# Antibody substitutions against a RES domain-containing protein

The target is a RES domain-containing protein from Gemmatimonadota bacterium.

Target sequence: MVSTPDQVLELWRVFPWDESAKTGARFSPSHIPPPTGRGRFDLPREISHVLYLAESPEHAVAEMIQPWRGRGLSAAHLRRATHPLALVRVTADISGTSVADLCDPEVLVNTGVAPDRSASRHRDVTQPLARRVWDRGFAGLRWWSSFWGDWHTCTLFTSRAAAGMSFGEPERLAITHAAVTGAAEWLGIELL

Starting antibody Fv, with each chain numbered sequentially: VH: EVQLVQSGAEVKKPGESLKISCKGSGYNFIFSDLGWVRQMPGKGLEWMGIIDIYISAARYSPSFQGQVTISADKSITTAYLQWSSLKASDTAMYYCARDYDGDQYHFFDLWGQGTLVTVSS VL: DIVMTQTPLSSPVTLGQPASISCRSSQSFDEDSENDGLSWLQQRPGQPPRLLIYEADIQDSGVPDRFSGSGAGTDFTLKISRVEAEDVGVYYCMQEYQEPDTFGGGTKVEIK

Computed backbone of the complex, before any changes:
């Protein structure tokens, strides 16, 4: 680790967890799925895989449970693909590269992106943006979460970022987990 | 309450224009895309197209390109489906649906009640 | 365009018995991804479609546990473990893997 690690990101991910999964396999904390074209900042898979990460545990959970806004969330909903959801810390040492902070107007202008286009939620707008960021040599991008406000998504291009990434010990999510209660409070989700 | 409420049933003649509406409430209208789906009498579902409400940009299924216009008015949280000249074959139920957007995935999670359009001479 | 083929077209089922509905795509979805873009919708008689399952196997909020989805690649399945009277209707698979979005032809579930 660098002795002055201001280039080290601490990020968070929620994922379906199989405790017996091998490193890198589906349902392990280190699994990096190939892009399908469904993610906002997906690149063609021959260019790079993409990992969507949050800057806090509460945000990582919020991205997963937000469909329950205006509805009730129970323990049964803390599952994906028949596996329990877990939270993991992802440490990314990006010393020697950088992440494009598209929330910064100067970075946005320097990447050649129209400000009104960068706010779109549509993949036909956001994926070309991600490709432009990649073409400029970045290891990822930082953008507003779908919630706006204080939260940001850090999207890493793993072909450039993976060598510096490490994954902490997963924590299984439960209705009583602090990240779940915090995310639900922020989103106005009733816990059942 | 989170909902999509569509305009009422329409009875029209071939050649007439029509604009039907879908009003979203209880959620942040511009942060989700909104799609339109046709169901002809006794038939299945057909995707007509979708609008990115934030930038007001619509995309269409090839089968409907040039046949309809999809638009939205952000100020009243309302999306529209519009024909300049109706045909008898446009007789169908029309649904709007919200395409709920996460960073990694999206899906149509909320559906309007439908608008029946009848076009007969 | 990706063609979604559903079988059976009609599934008459005795109350309390299981039902299984198959959906096959003309193009393989990426099996390594957790993001299939495959949904299952229920349309009860006289009602709009309702989301049951998204991303092939995730239940939407408020959907009973007797509904489950599975599959990857080209083959996807909706199962109802014990059919109830309220389950009568038409079930559609829908793909958002590649535009234009497309639906299966529908499977009518009815009580025999």
């Amino acid at each position: 680790m660098v002795s002055t690690p201001d280039q080290v990101l601490e990020l968070w991910r929620v994922f379906p967890w199989d405790e017996s999964a091998k490193t890198g396999a589906r349902f392990s904390p280190s699994h990096i799925p190939p892009p399908t074209g469904r993610g906002r900042f997906d690149l063609p898979r021959e260019i790079s895989h993409v990992l969507y990460l949050a800057e806090s545990p509460e945000h990582a959970v919020a991205e997963m449970i937000q469909p329950w806004r205006g509805r009730g969330l129970s323990a049964a909903h803390l599952r994906r693909a028949t596996h329990p959801l877990a939270l993991v810390r992802v440490t990314a040492d990006i010393s020697g590269t950088s992440v494009a902070d598209l929330c910064d107007p100067e970075v946005l202008v320097n990447t050649g992106v129209a400000p009104d286009r960068s706010a779109s939620r549509h993949r036909d707008v956001t994926q070309p943006l991600a490709r432009r960021v990649w073409d400029r040599g970045f290891a990822g991008l930082r953008w507003w979460s779908s919630f706006w406000g204080d939260w940001h998504t850090c999207t890493l291009f793993t072909s450039r970022a993976a060598a510096g990434m490490s994954f902490g010990e997963p924590e299984r999510l439960a209705i009583t987990h602090a990240a779940v209660t915090g995310a639900a409070e922020w989103l106005g989700i009733e816990l059942l | 309450e989170v909902q999509l409420v569509q305009s009422g049933a329409e009875v029209k003649k071939p050649g007439e224009s029509l604009k039907i509406s879908c009003k979203g409430s209880g959620y942040n209208f511009i942060f989700s895309d909104l799609g339109w789906v046709r169901q002809m009498p006794g038939k299945g579902l057909e995707w007509m197209g979708i609008i990115d409400i934030y930038i007001s940009a619509a995309r269409y299924s090839p089968s409907f390109q040039g046949q309809v216009t999809i638009s939205a008015d952000k100020s009243i949280t309302t999306a529209y489906l519009q024909w300049s000249s109706l045909k008898a074959s446009d007789t169908a139920m029309y649904y709007c649906a919200r395409d709920y957007d996460g960073d990694q995935y999206h899906f149509f999670d909320l559906w309007g009640q439908g608008t029946l359009v009848t076009v007969s001479s | 365009d990706i063609v979604m083929t559903q079988t059976p077209l009609s599934s008459p089922v005795t109350l309390g018995q299981p039902a299984s509905i198959s959906c096959r795509s003309s193009q393989s979805f990426d099996e390594d991804s957790e993001n299939d873009g495959l949904s299952w919708l229920q349309q009860r008689p006289g009602q709009p479609p309702r989301l049951l399952i998204y991303e092939a196997d995730i239940q939407d909020s408020g959907v009973p546990d007797r509904f489950s989805g599975s599959g990857a690649g080209t083959d996807f399945t909706l199962k109802i473990s014990r059919v109830e009277a309220e389950d009568v209707g038409v079930y559609y698979c829908m793909q958002e893997y590649q535009e234009p979005d497309t639906f299966g032809g529908g499977t009518k579930v009815e009580i025999k």

All structures and binding outcomes described here are computed predictions, and none has been measured in an assay.

## CDR-H2, CDR-H3 and CDR-L1

Q: Trial 1 makes heavy-chain D52S in CDR-H2. What does removing this negative charge do?

A: It is predicted to be neutral, so the starting design remains the current lead. Neither version docks in a reliable position, leaving no contacts to compare.

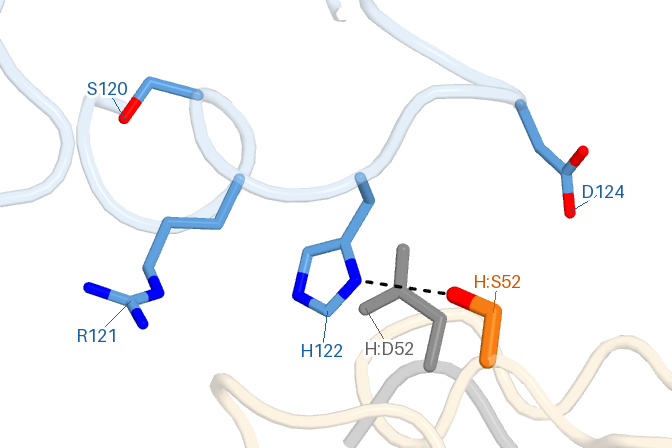
Heavy-chain D52S, with the old side chain gray, the new one orange, and target S120, R121, H122 and D124 blue. Each close-up shows one of several predicted models, with close polar atoms joined by dashes; only those that persist from model to model count as bonds in the text.

Q: Trial 2 makes heavy-chain Y105M in CDR-H3. How does a flexible side chain compare with a ring?

A: It ranks about the same and is not kept. The methionine grazes target R38, M64 and R80, but the starting complex is too uncertain to show what the tyrosine does.

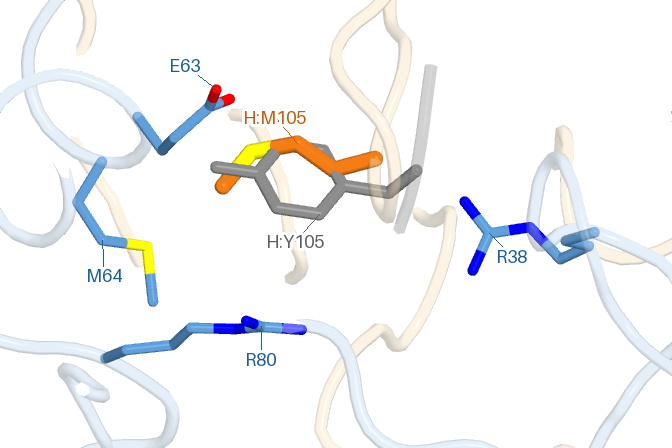
Heavy-chain Y105M with target R38, E63, M64 and R80.

Q: Trial 3 makes light-chain G37Q in CDR-L1. What follows from adding a side chain?

A: The design ranks better and becomes the current lead. It now has a credible docked position, although the glutamine only brushes target R38. Such light contact hardly explains the gain; replacing glycine may steady the loop.

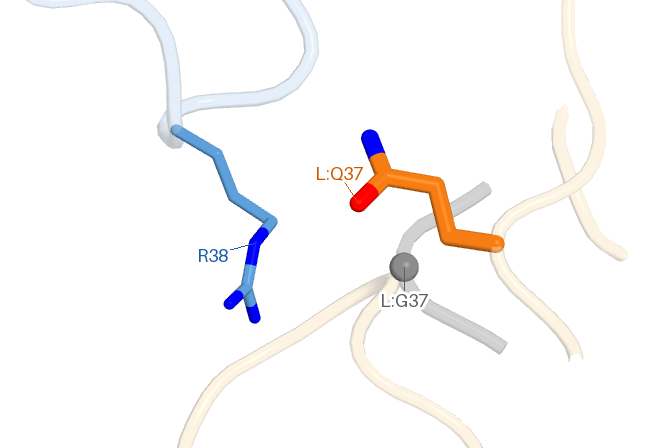
Light-chain G37Q with target R38.

## The aromatic residues of CDR-H1 and CDR-H2

Q: Trial 4 makes heavy-chain Y54W in CDR-H2. How does a larger ring fare?

A: It scores below the current lead and is dropped. The tyrosine rests against target A119, whereas the tryptophan design cannot be placed reliably. The double ring may be too broad for this spot.

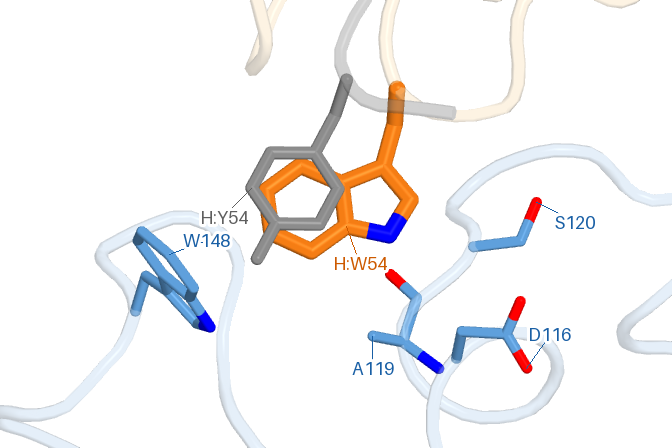
Heavy-chain Y54W with target D116, A119, S120 and W148.

Q: Trial 5 makes heavy-chain F31N in CDR-H1. What happens when an amide replaces the ring?

A: The substitution is predicted to be deleterious. The backbone hydrogen bond to target R121 survives, but packing moves from target W148 to R121. Elsewhere, heavy-chain H106 gains a hydrogen bond to the target R38 backbone, and light-chain D57 meets target A81. These additions apparently do not repay the lost aromatic packing.

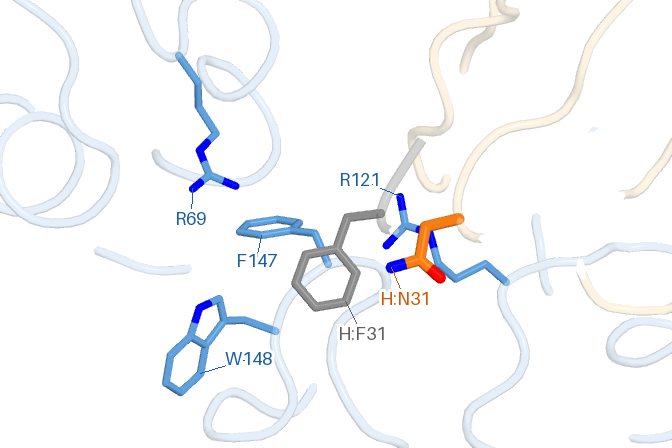
Heavy-chain F31N with target R69, R121, F147 and W148.

## Charged residues across both chains

Q: Trial 6 combines heavy-chain A57L (CDR-H2) with light-chain D30A and E34Y (CDR-L1) and E99D (CDR-L3). How does the set rank?

A: It ranks worse, and its docking becomes uncertain. In the current lead, light-chain D30 and E34 form salt bridges with target R45 and R13, respectively, and E34 also hydrogen-bonds to target H31. Heavy-chain A57 and light-chain E99 make little contact. Losing the CDR-L1 charges is a plausible cause, though no substitution is tested alone.

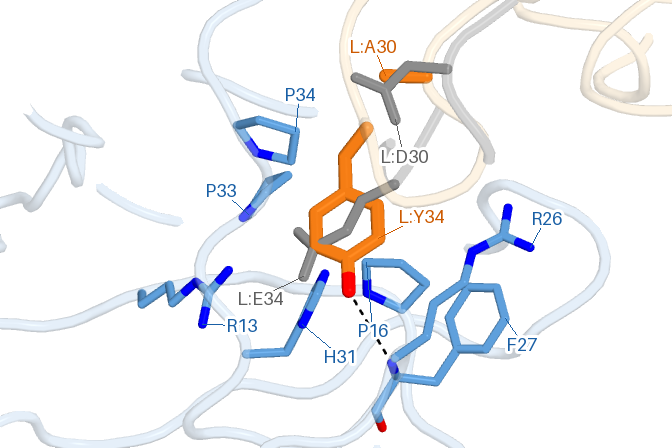
Light-chain E34Y and D30A with target residues including R13, P16, H31 and P33.

Q: Trial 7 combines heavy-chain Y54R (CDR-H2), D101N and D103S (CDR-H3) with light-chain D101Y (CDR-L3). What is the effect?

A: The design scores below the current lead and has no dependable placement. The replaced aspartates all pair with target arginines: heavy-chain D101 with R123, heavy-chain D103 with R40, and light-chain D101 with R38. Removing them while adding a positive charge probably suits this basic surface poorly, but the individual effects cannot be separated.

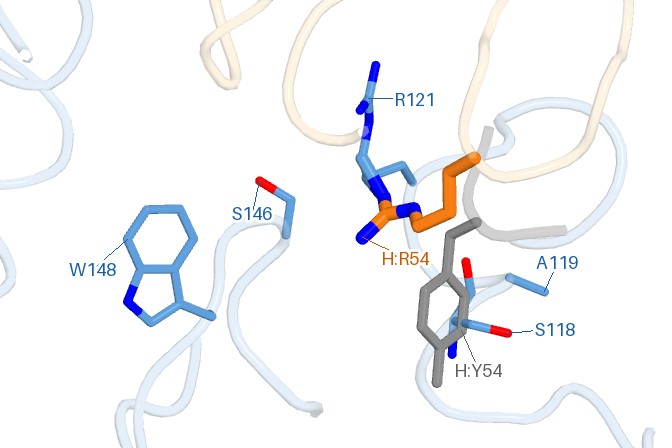
Heavy-chain Y54R with target S118, A119, R121, S146 and W148.

## Heavy-chain CDR-H2 and CDR-H3

Q: Trial 8 makes heavy-chain A57Q in CDR-H2. What does a longer, polar side chain do?

A: It is predicted to be deleterious. The alanine has no consistent target partner, and the variant's docking is unresolved, so contacts do not explain the result. Space here may be limited.

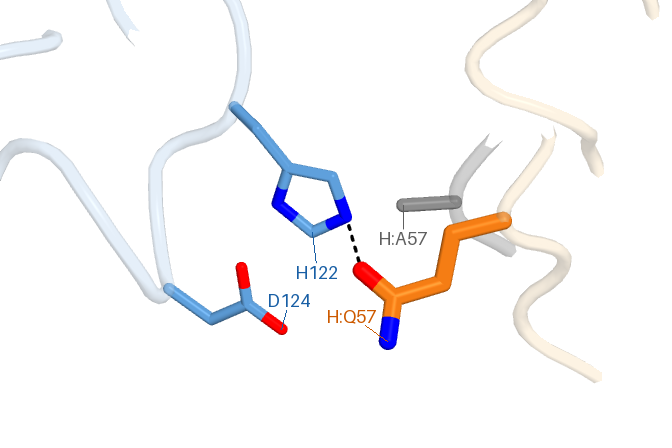
Heavy-chain A57Q with target H122 and D124.

Q: Trial 9 makes heavy-chain Y105D in CDR-H3. How does an acid fare here?

A: It ranks worse. The tyrosine lies against target M64 and R80, and with aspartate the complex is no longer well defined. A short, charged group probably cannot replace the ring's packing surface, even near an arginine.

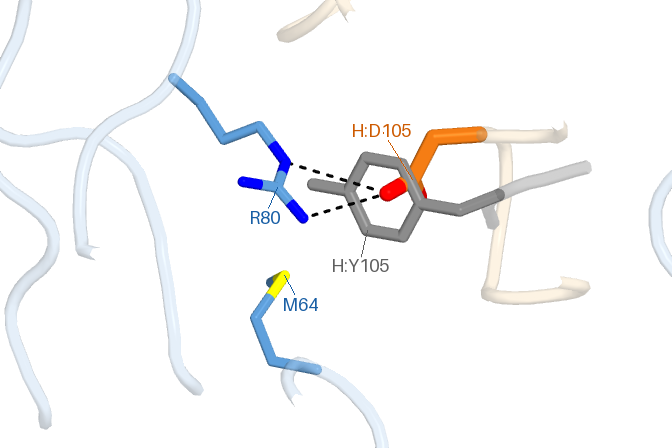
Heavy-chain Y105D with target M64 and R80.

Q: Trial 10 makes heavy-chain D52H in CDR-H2. How does histidine compare with aspartate?

A: It scores below the current lead. The aspartate sits against target H122, while the histidine design finds no reliable position. Extra bulk or the loss of negative charge could be responsible.

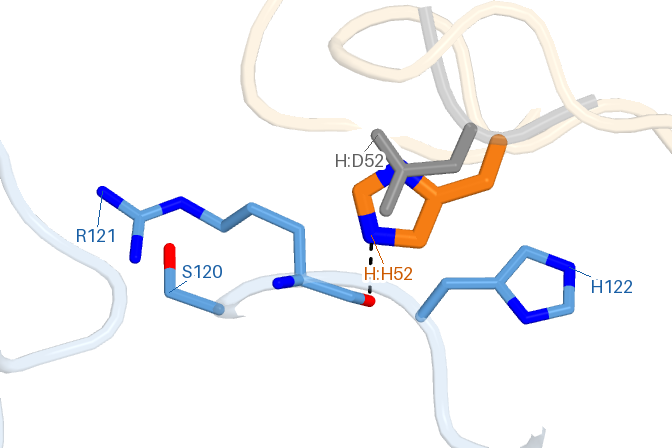
Heavy-chain D52H with target S120, R121 and H122.

## The heavy-chain loops with CDR-L2 and CDR-L3

Q: Trial 11 combines heavy-chain F31V (CDR-H1) with light-chain I58E and S61W (CDR-L2) and Q98L (CDR-L3). Where does this design land?

A: It ranks far worse, with unresolved docking, so the trial 3 design is still the current lead. There, heavy-chain F31 contacts target W148, light-chain I58 contacts target H77 and R80, and light-chain S61 contacts target W68 and R71. Light-chain Q98 only skims target R38. Disturbing several packing sites together may explain the large drop.

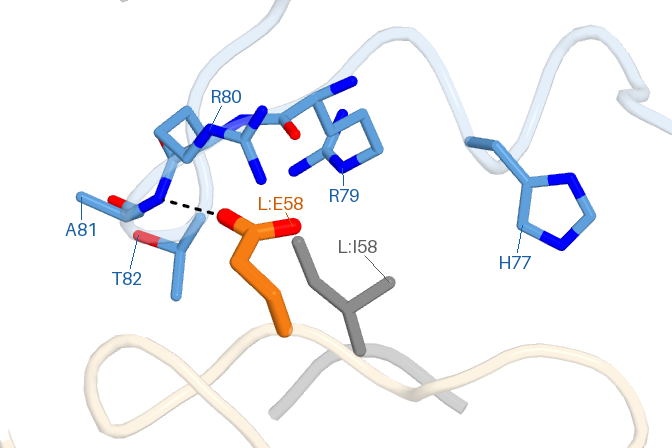
Light-chain I58E with target H77, R79, R80, A81 and T82.

Q: Trial 12 combines heavy-chain Y54R and I55D (CDR-H2) and D101S (CDR-H3) with light-chain E96A (CDR-L3). What is the net result?

A: The set is predicted to be beneficial, and all four substitutions enter the current lead. Heavy-chain position 54 trades packing on target A119 for a hydrogen bond to the target S146 backbone, and heavy-chain D55 lightly touches target S120 and H122. Heavy-chain position 101 gives up its salt bridge to target R123 and makes a backbone hydrogen bond to target Q66. Light-chain A96 keeps the backbone hydrogen bond to target R38, which needs no glutamate side chain.

Other heavy-chain contacts shift too. D33 gains a salt bridge to target R121, F31 loses its hydrogen bond to that arginine, D52 leaves target H122, and Y100 moves from target Q66 to R69. The gain may reflect this wider rearrangement, and no single substitution can take the credit.

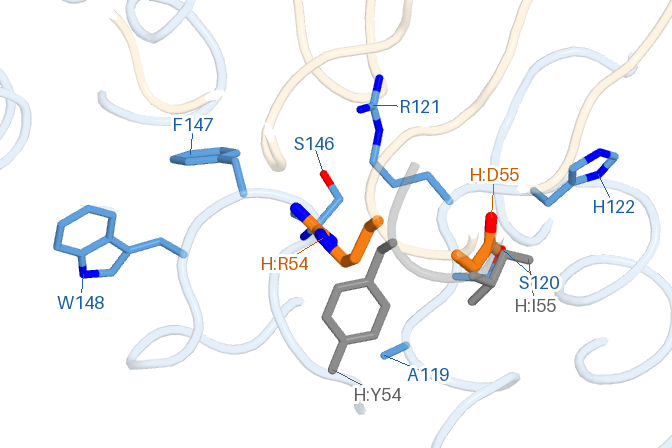
Heavy-chain Y54R and I55D with target residues including A119, S120, R121, H122 and S146.

Q: Trial 13 makes light-chain Y97E in CDR-L3. What does exchanging this ring for an acid do?

A: The design scores far above the current lead and replaces it. Both side chains make only glancing contact with target T36 and R38, so direct contacts do not explain the jump. The added negative charge may complement the arginine-rich surface from a distance.

Elsewhere, heavy-chain Q104 gains packing against target E63 and a backbone hydrogen bond to target R80. Light-chain N35 now rests on that arginine, while heavy-chain Y105 and light-chain E55 stop packing against it. Light-chain Y54 loses a hydrogen bond to target W68.

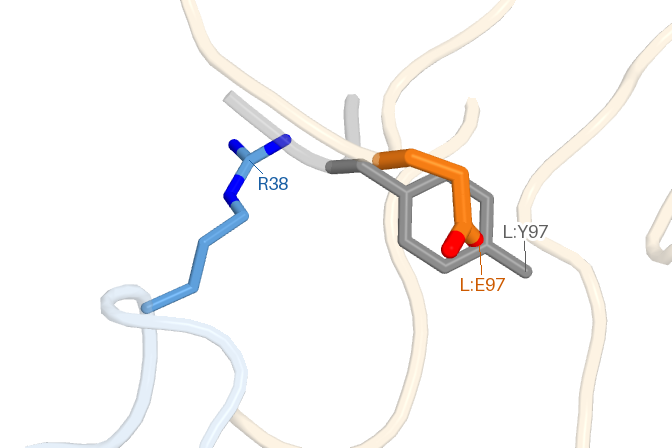
Light-chain Y97E with target R38.

## CDR-H3, CDR-H2 and the light-chain loops

Q: Trial 14 makes heavy-chain Y105M again, in CDR-H3. How does it fare in this background?

A: It ranks far worse and is discarded. The tyrosine hydrogen-bonds to the target M64 backbone and nestles against target M64, P67 and W68, whereas methionine retains only P67. Neighbouring heavy-chain Q104 also loses contacts with target E63, M64 and R80. The same substitution is neutral in trial 2, perhaps because that design has no settled interface to disrupt.

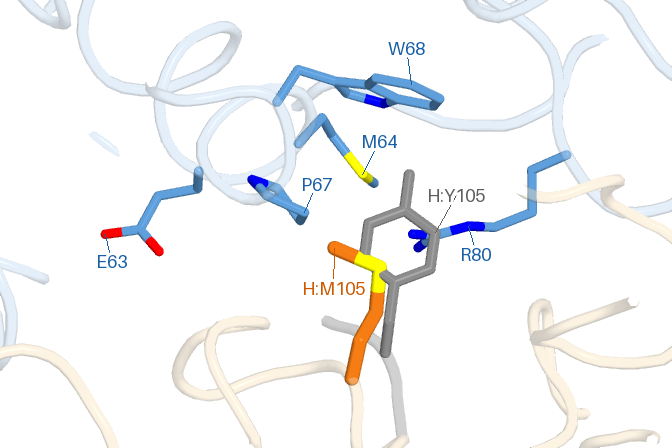
Heavy-chain Y105M with target E63, M64, P67, W68 and R80.

Q: Trial 15 makes light-chain I58N in CDR-L2. What happens when this position turns polar?

A: The design ranks better and becomes the current lead. Packing against target R79 fades to a light touch. On the heavy chain, D55 gains a hydrogen bond to target H122, H106 to target R38, and the Y100 backbone to target R69, while S101 loses its bond to target Q66. The benefit may be indirect, with asparagine letting the antibody settle differently.

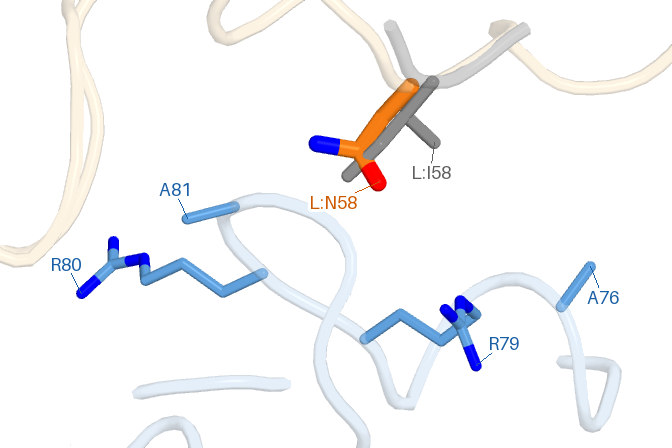
Light-chain I58N with target A76, R79, R80 and A81.

Q: Trial 16 combines heavy-chain D52G (CDR-H2) with light-chain E31Q and E34D (CDR-L1) and D101E (CDR-L3). How does the combination compare?

A: It is predicted to be deleterious and is not kept. Heavy-chain D52G removes packing and a salt bridge with target R121. The shorter light-chain D34 still pairs with target R13 and touches P16, but no longer reaches target H31 or P33. Light-chain Q31 keeps the backbone hydrogen bond to target R26, and light-chain E101 gains a salt bridge to target R38. The losses seem to outweigh the gains, although none is isolated.

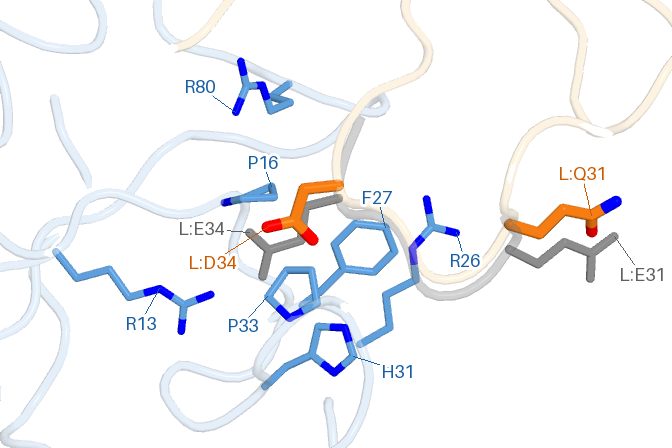
Light-chain E34D and E31Q with target residues including R13, P16, R26, H31 and P33.

## The whole interface

The best design overall comes from trial 15. It carries heavy-chain Y54R, I55D and D101S with light-chain G37Q, I58N, E96A and Y97E. It ranks far better than the start, and its interface is modelled with confidence.

Final sequence: VH: EVQLVQSGAEVKKPGESLKISCKGSGYNFIFSDLGWVRQMPGKGLEWMGIIDIRDSAARYSPSFQGQVTISADKSITTAYLQWSSLKASDTAMYYCARDYSGDQYHFFDLWGQGTLVTVSS VL: DIVMTQTPLSSPVTLGQPASISCRSSQSFDEDSENDQLSWLQQRPGQPPRLLIYEADNQDSGVPDRFSGSGAGTDFTLKISRVEAEDVGVYYCMQAEQEPDTFGGGTKVEIK

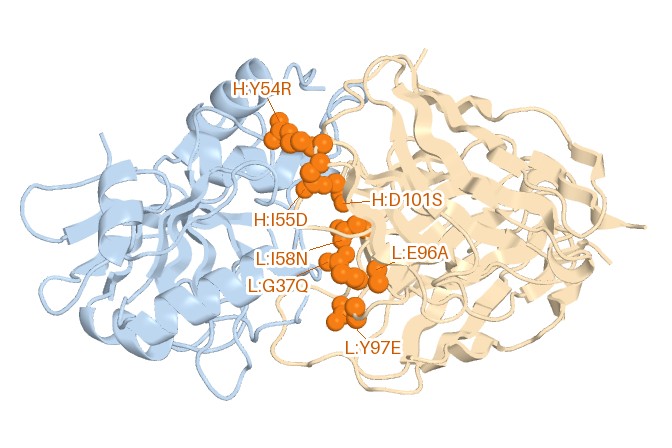
The whole final complex, with the target pale blue, the binder pale orange, and side chains that differ from the start as orange spheres.

The predictions favor acidic side chains facing the target's arginines. On the heavy chain, D33 and D52 pair with target R121, D103 with target R40, and D109 with target R71. On the light chain, D30, E34, E55, D60 and E99 pair with target R45, R13, R80, R71 and R38, respectively. Glutamate is also strongly favored over tyrosine at light-chain 97, despite little direct contact.

Shape appears to matter alongside charge. The predictions favor tyrosine at heavy-chain 105, against target M64 and P67, and phenylalanine at heavy-chain 31, which ends up against target F147. Glutamine is preferred at light-chain 37 and asparagine at light-chain 58. Heavy-chain R54 and D55 supply hydrogen bonds, though their support comes only from a combined trial.

The predictions argue against replacing the rings at heavy-chain 31 and 105, enlarging heavy-chain A57, or placing histidine at heavy-chain 52 or tryptophan at heavy-chain 54. They also disfavor removing several arginine-paired acids at once.